A binder at this site has to solve a mixed chemical problem: oily side chains that shun water lie close to charged and polar ones that need partners. The target is a sugar (pentulose or hexulose) kinase from Saccharopolyspora, possibly a single domain of it, and the binder is a 67-residue miniprotein. However plausible they look, all structures and binding effects here are computed, not measured.

Target sequence: MPRTFAETLSFVLRYQAESAEDVAARLRQLGLLGATAEWLEGVAAGAVFASDLEQRALAQVLRVPLEYFADPRTTALVDAVLVLTAALQQRNMQLVGPCRCGSVSAQDYLALYAALLLGSSVNS

Starting binder: SEFPEEVVVNTLALLAELVASQGITKEELEEILEELKEMFKEEGMFSPESEKKFEEAKERVKKMVEQ

Modelled complex:
């Protein structure tokens, strides 16, 4: 069965170091002035509807592609990256790629994974 | 709750490349792979097919790191 927006949001929020309050503050900085921790928790619980604009802002703040909330293949890929990143962080490790900055953040790894997903889609 | 087997294989291949570039030991790699398996199980991400593919990919990654 397809996962709901609320279930997907709940998954990614469990893997954030930031609190619901911190995420809401970043949403307000993007101009969503009504975003509060309570609102965010309500959206993740499925009690509050998030508009298309709010979903885009959430994707930006949580640094996931917008397709994460809509495309099951992207959802599976991002979930796997979140779990992998958490496993490495438990060992004080970060994903490191061929980056001039010397380290690869979770967002950079997700961008690499998105490129791999697009390549896989083209070849299949 | 499941994810495609090719996502599992690609994830492990990328992990092997990144880990090899950082020079971790074979023992550390084994620990990471087992922990990752347990975390995927806890999140309900495996089907019988994808779990089997994960084990197959894990064995390939371990061989790649050995030589």
């Amino acid at each position: 069965m397809p996962r709901t927006f609320a279930e997907t949001l709940s998954f990614v929020l469990r893997y954030q170091a930031e609190s619901a309050e911190d995420v809401a503050a970043r949403l307000r900085q993007l101009g969503l002035l009504g975003a509060t921790a309570e609102w965010l928790e309500g959206v993740a619980a499925g009690a509050v509807f998030a508009s298309d604009l709010e979903q885009r802002a959430l994707a930006q703040v949580l640094r996931v592609p917008l397709e994460y909330f809509a495309d099951p293949r992207t959802t599976a890929l991002v979930d796997a990256v979140l779990v992998l990143t958490a496993a490495l962080q438990q060992r004080n490790m970060q994903l490191v790629g061929p980056c001039r900055c010397g380290s690869v953040s979770a967002q950079d790894y997700l961008a690499l994974y998105a490129a791999l997903l697009l390549g896989s889609s083209v070849n299949s | 709750s499941e994810f495609p087997e090719e996502v599992v294989v690609n994830t492990l291949a990328l992990l092997a490349e990144l880990v090899a570039s950082q020079g971790i030991t074979k023992e550390e790699l084994e620990e990471i792979l087992e922990e990752l398996k347990e975390m995927f199980k806890e999140e309900g991400m495996f089907s019988p097919e994808s779990e089997k593919k994960f084990e197959e990919a894990k064995e390939r990654v371990k061989k790649m790191v050995e030589q």

Each mutant carries substitutions in the binder and is compared with the parent, the best design so far.

Q: Phenylalanine 3 grazes target Ala76, isoleucine 32 rests against target Leu88, Arg91 and Met93, and leucine 36 against target Val83 and Leu84. What happens on changing phenylalanine 3 to tyrosine, isoleucine 32 to serine and leucine 36 to tryptophan?

A: Predicted affinity falls, and the mutant cannot be placed reliably. Serine may give up nonpolar contact and tryptophan may crowd its neighbours, but the effects cannot be separated.

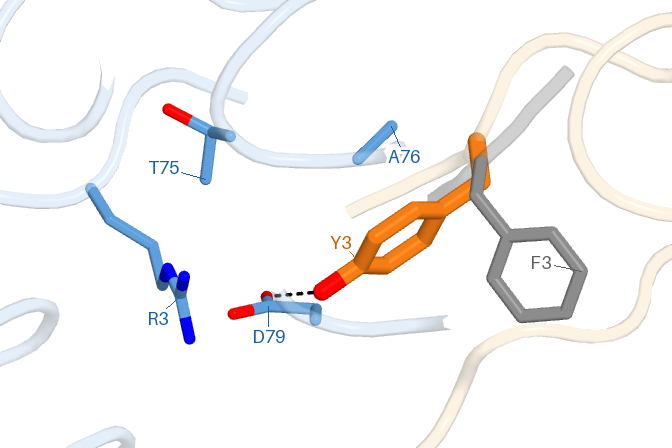
Phenylalanine 3 to tyrosine near target Arg3, Ala76 and Asp79, with the old side chain gray, the new one orange and target residues blue. Here and below, any dashes link polar atoms that lie close in one sampled model; the discussion ignores those that don't recur across predictions.

Q: What about leucine 36 to isoleucine alone, beside target Val83 and Leu84?

A: This is a predicted loss, with no dependable pose. Branching next to the backbone may fit poorly among this parent's side chains.

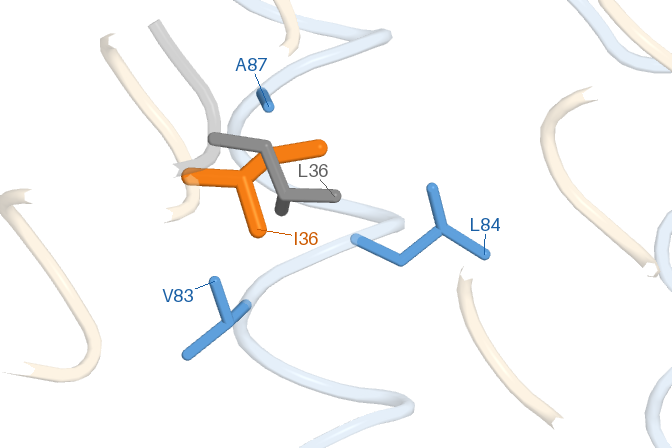
Leucine 36 to isoleucine near target Val83, Leu84 and Ala87.

Q: Threonine 11 hydrogen-bonds to target Tyr113. How does threonine 11 to aspartate fare?

A: It is predicted to be very damaging, and the binding geometry becomes uncertain. A charge is probably costly to bury on this largely nonpolar face.

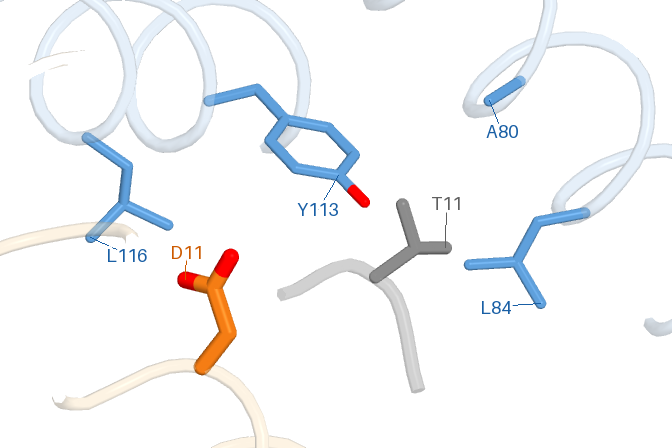
Threonine 11 to aspartate, laid onto the parent's pose, near target Ala80, Leu84 and Tyr113.

Q: Glutamate 43 forms a salt bridge with target Arg14, hydrogen-bonds to its Tyr15 and leans on its Phe11 and Tyr15. What follows from glutamate 43 to lysine?

A: Predicted affinity falls sharply, and no clear arrangement emerges. Charge reversal likely turns attraction to the arginine into repulsion.

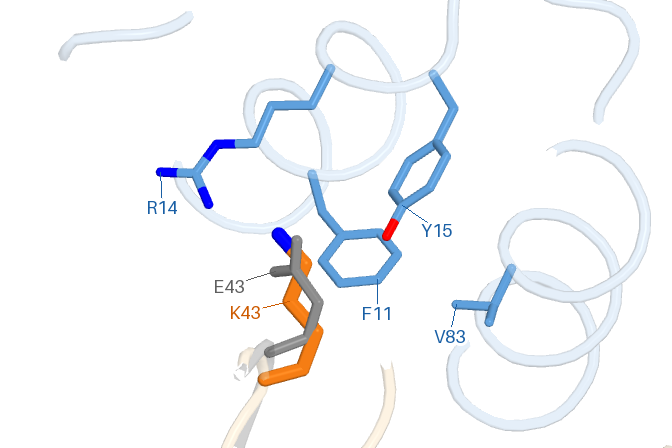
Glutamate 43 to lysine near target Phe11, Arg14 and Tyr15.

Q: Leucine 18 touches target Leu95 and Tyr109, while isoleucine 32 and leucine 36 cover the target stretch from Val83 to Met93. What if we combine leucine 18 to methionine, isoleucine 32 to phenylalanine and leucine 36 to alanine?

A: The mutant is expected to be a weaker binder, and its placement is unresolved. All three remain nonpolar, so shape is the likelier problem.

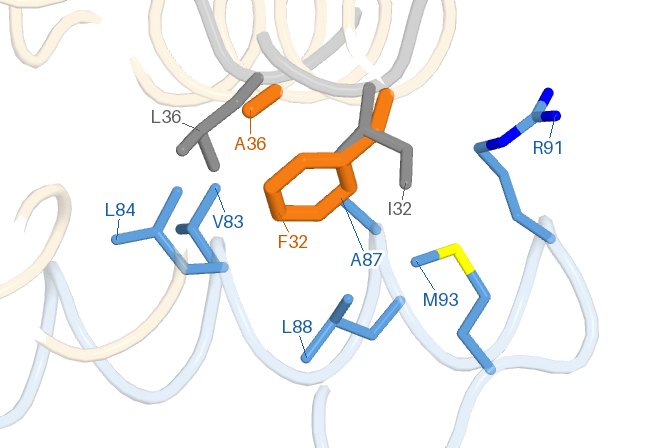
Isoleucine 32 to phenylalanine and leucine 36 to alanine near target Val83, Leu84, Leu88 and Met93.

Q: With phenylalanine 3 skimming target Ala76 and leucine 18 on target Leu95 and Tyr109, what do phenylalanine 3 to tyrosine and leucine 18 to valine do together?

A: They are predicted to be advantageous, and this mutant becomes the parent. Tyr3 settles against target Ala76 and Asp79 and hydrogen-bonds to the latter, while Val18 meets target Leu88 and Leu95. Binder Thr11 loses a hydrogen bond to target Tyr113 but reaches Ala80, and binder Glu35 gains one to target Gln90. The added hydroxyl, the smaller side chain or both may help.

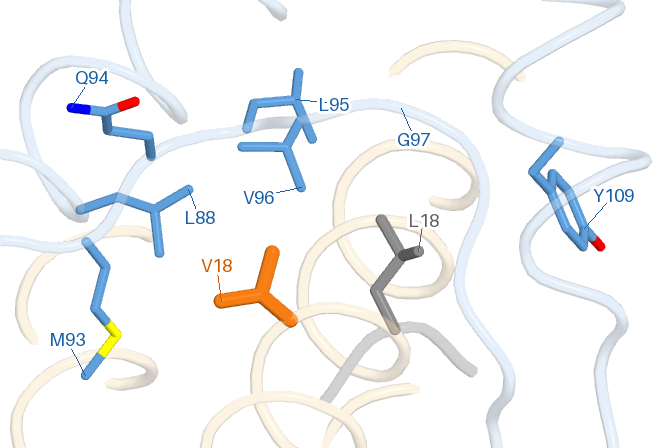
Leucine 18 to valine near target Leu88, Leu95 and Tyr109.

Q: Valine 18 now lies against target Leu88 and Leu95, and glutamate 43 still pairs with target Arg14 and Tyr15. What of valine 18 to isoleucine with glutamate 43 to valine?

A: The pair brings a large predicted loss and no trustworthy pose. Removing the acid is a likely cause, given the lysine result, though isoleucine may contribute.

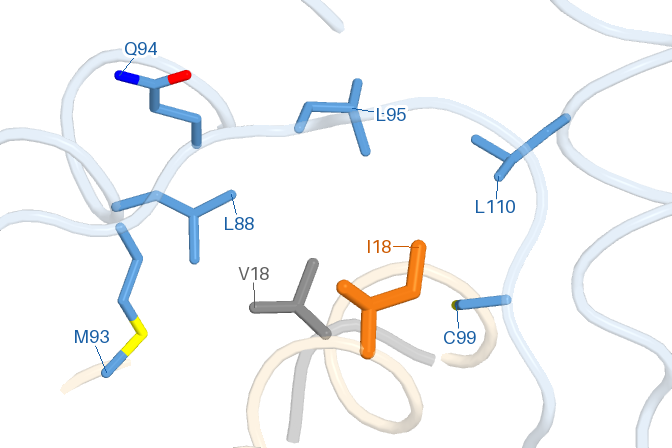
Valine 18 to isoleucine, laid onto the parent's pose, near target Leu88, Met93 and Leu95.

Q: Tyrosine 3 contacts target Ala76 and Asp79, and threonine 11 sits on target Ala80 and Leu84. How do tyrosine 3 to glutamate and threonine 11 to serine fare?

A: A much weaker binder is expected, with its position in doubt. Glutamate may repel target Asp79, and serine lacks a methyl group for packing.

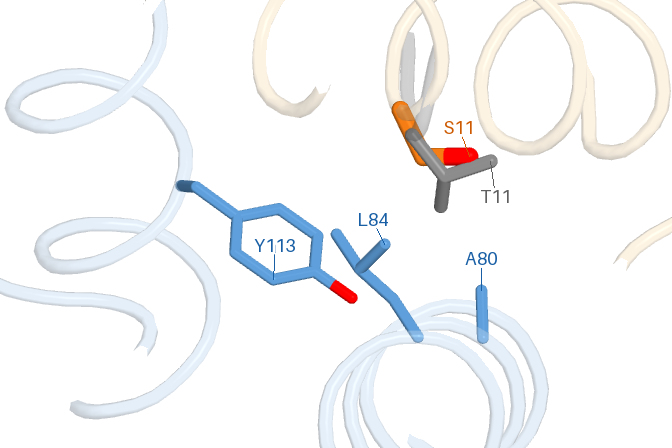
Threonine 11 to serine, laid onto the parent's pose, near target Ala80, Leu84 and Tyr113.

Q: Leucine 36 still covers target Val83 and Leu84. What does leucine 36 to aspartate do?

A: Predicted affinity falls steeply, and the complex cannot be modelled with confidence. These oily neighbours probably offer a carboxylate nothing in exchange for the water it sheds.

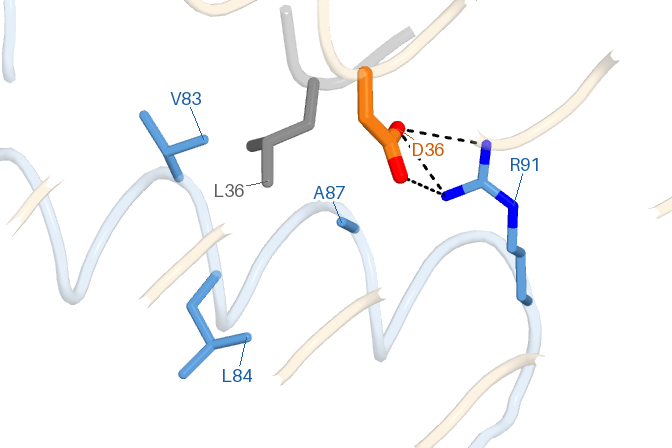
Leucine 36 to aspartate near target Val83, Leu84 and Ala87.

Q: Threonine 11 meets target Ala80 and Leu84, glutamate 17 has no steady partner, and glutamine 22 touches target Met93. What results from threonine 11 to serine, glutamate 17 to alanine and glutamine 22 to lysine?

A: The set is predicted to be damaging. The binder shifts, Ser11 only brushes threonine's former partners, and neither Ala17 nor Lys22 holds a lasting contact. Thinner packing at positions 11 and 22 may be responsible.

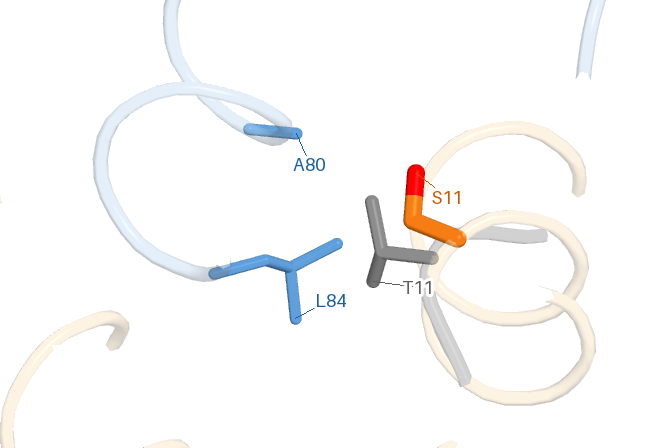
Threonine 11 to serine near target Ala80 and Leu84, with the parent laid onto the new pose.

Q: Glutamate 35 hydrogen-bonds to target Gln90 and forms a salt bridge with target Arg91. What about glutamate 35 to aspartate?

A: Predicted affinity rises, and the substitution is carried forward. Asp35 keeps the salt bridge but drops the hydrogen bond. A shorter acid may lose less freedom on pairing, though the contacts alone do not explain the gain.

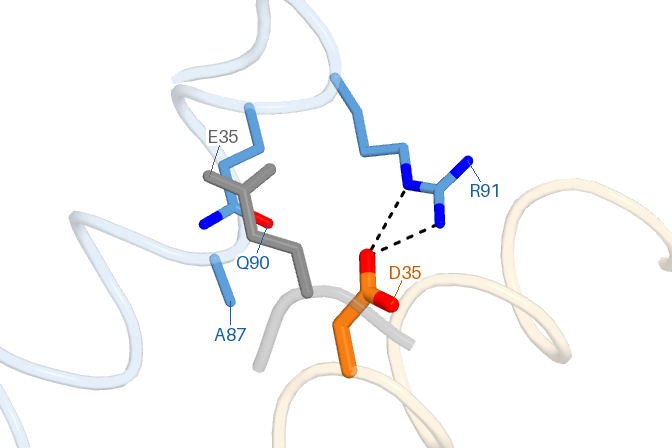
Glutamate 35 to aspartate near target Gln90 and Arg91.

Q: Glutamine 22 touches target Met93 and hydrogen-bonds to the backbone of target Gln94. How does glutamine 22 to methionine compare?

A: It is predicted to be tolerated, with little change, so the parent stays. Met22 keeps the contact with target Met93, which binder Ile32 now also reaches. Nonpolar contact may offset the missing hydrogen bond.

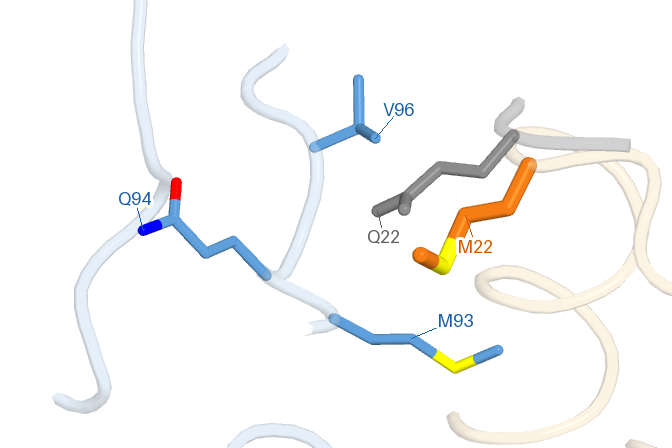
Glutamine 22 to methionine near target Met93, Gln94 and Val96.

Q: Glutamate 2, in a loop, has no regular contact with the target. What comes of glutamate 2 to alanine?

A: Predicted affinity is essentially unchanged, and the substitution is not kept. Ala2 merely grazes target Met1, suggesting a peripheral position.

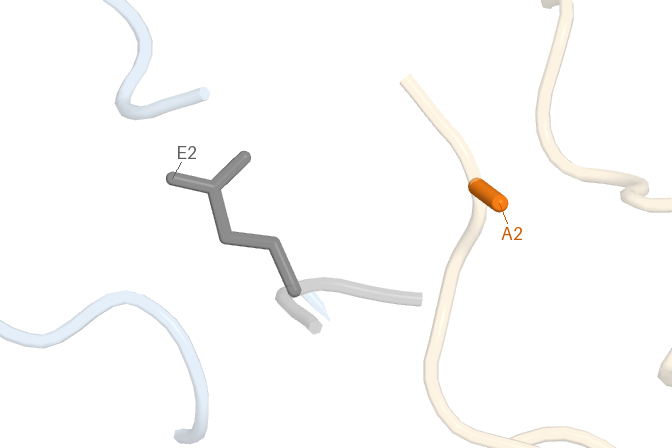
Glutamate 2 to alanine, with the parent laid onto the new pose and no target residue close enough to draw.

Q: Valine 18 rests on target Leu88 and Leu95, and aspartate 35 pairs with target Arg91. What happens with valine 18 to alanine and aspartate 35 to tyrosine?

A: The combination is predicted to be severely damaging and yields no convincing pose. It trims a nonpolar contact and removes a salt bridge, and either could matter.

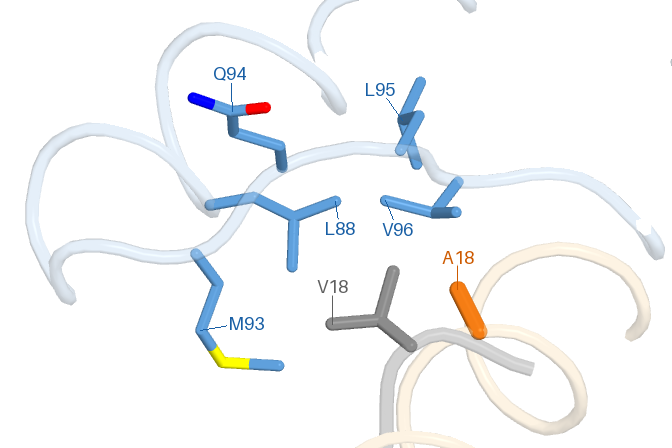
Valine 18 to alanine near target Leu88, Met93 and Leu95.

Q: Methionine 39 lies across target Val83, Ala86 and Ala87. What is the effect of methionine 39 to isoleucine?

A: It gives a large predicted gain and makes a new parent. Ile39 retains target Val83 and Ala87. Binder Tyr3 picks up packing and a hydrogen bond with target Arg3, and binder Glu6 reaches target Ala76, while binder Val7, Leu14 and Val18 lose contact with target Leu77, Leu84 and Leu95, respectively. A compact, less flexible side chain may seat the helices better.

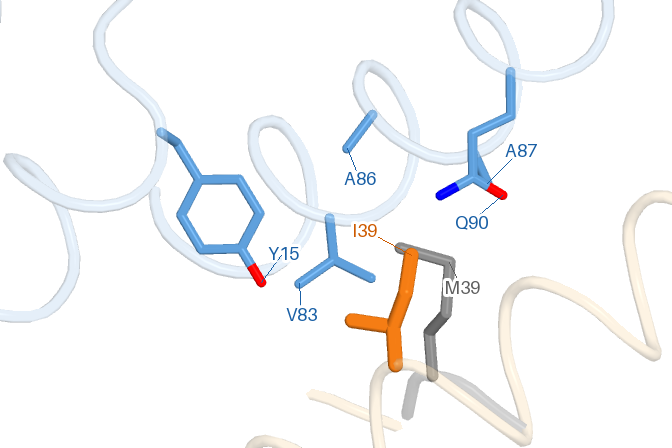
Methionine 39 to isoleucine near target Val83, Ala86 and Ala87.

Q: Glutamate 6 touches target Ala76, glutamate 34 has no stable target contact, and leucine 36 meets target Val83, Leu84 and Ala87. How do glutamate 6 to asparagine, glutamate 34 to proline and leucine 36 to isoleucine fare?

A: This mutant is expected to be a stronger binder, and all three substitutions are kept. Asn6 and Ile36 touch the same partners only lightly, and Pro34 has none. Binder Val18 and Gln22 gain contact with target Leu95, and Gln22 hydrogen-bonds to the backbone of target Val96, while binder Thr11 leaves target Leu84. Proline might reshape its helix, but no substitution can be credited alone. Isoleucine 36 was a predicted loss earlier, so its effect may depend on context.

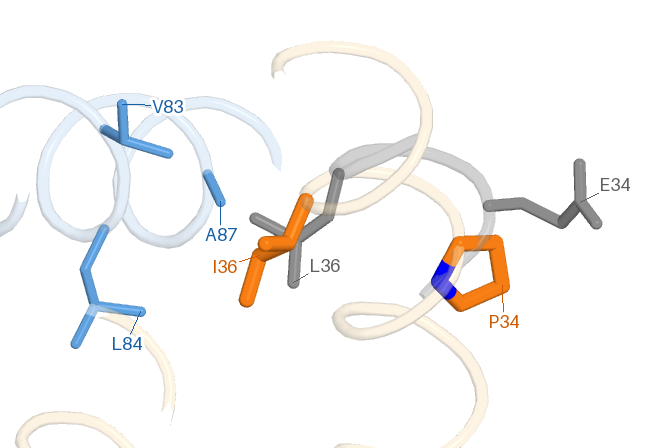
Leucine 36 to isoleucine and glutamate 34 to proline near target Val83, Leu84 and Ala87.

That mutant is the best overall, with a confidently modelled interface and far higher predicted affinity than the starting binder.

Final binder: SEYPENVVVNTLALLAEVVASQGITKEELEEILPDIKEIFKEEGMFSPESEKKFEEAKERVKKMVEQ

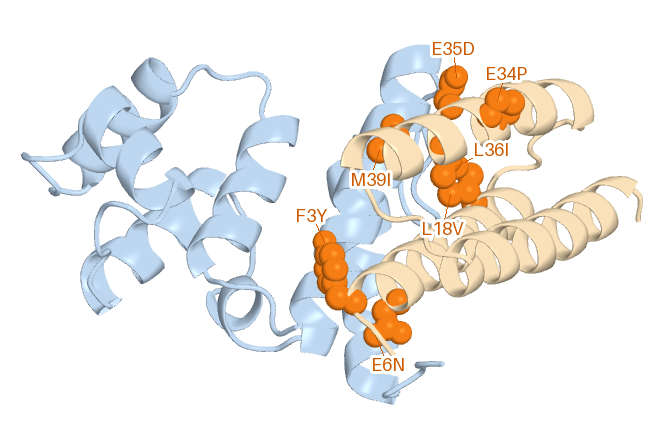
The whole final complex, with the target pale blue, the binder pale orange and side chains that differ from the start as orange spheres.

The predictions favor a nonpolar centre flanked by matched charges. Binder Thr11, Leu14, Leu15, Val18, Ile32, Ile39 and Phe40 cover the oily target surface running from Ala80 to Leu95, and isoleucine is clearly preferred to methionine at position 39. Acids suit binder position 43, facing target Arg14 and Tyr15, and position 35, facing target Arg91, where aspartate is favored over glutamate. At the edges, binder Tyr3 and Gln22 supply hydrogen bonds to target Asp79 and the Val96 backbone, although tyrosine 3 and valine 18 are supported only as a pair.

The clearest things to avoid are aspartate at binder position 11 or 36 and lysine at 43. Mutants that include serine at 11, alanine at 18 or loss of the acid at 35 or 43 also bring predicted losses, though always alongside other substitutions.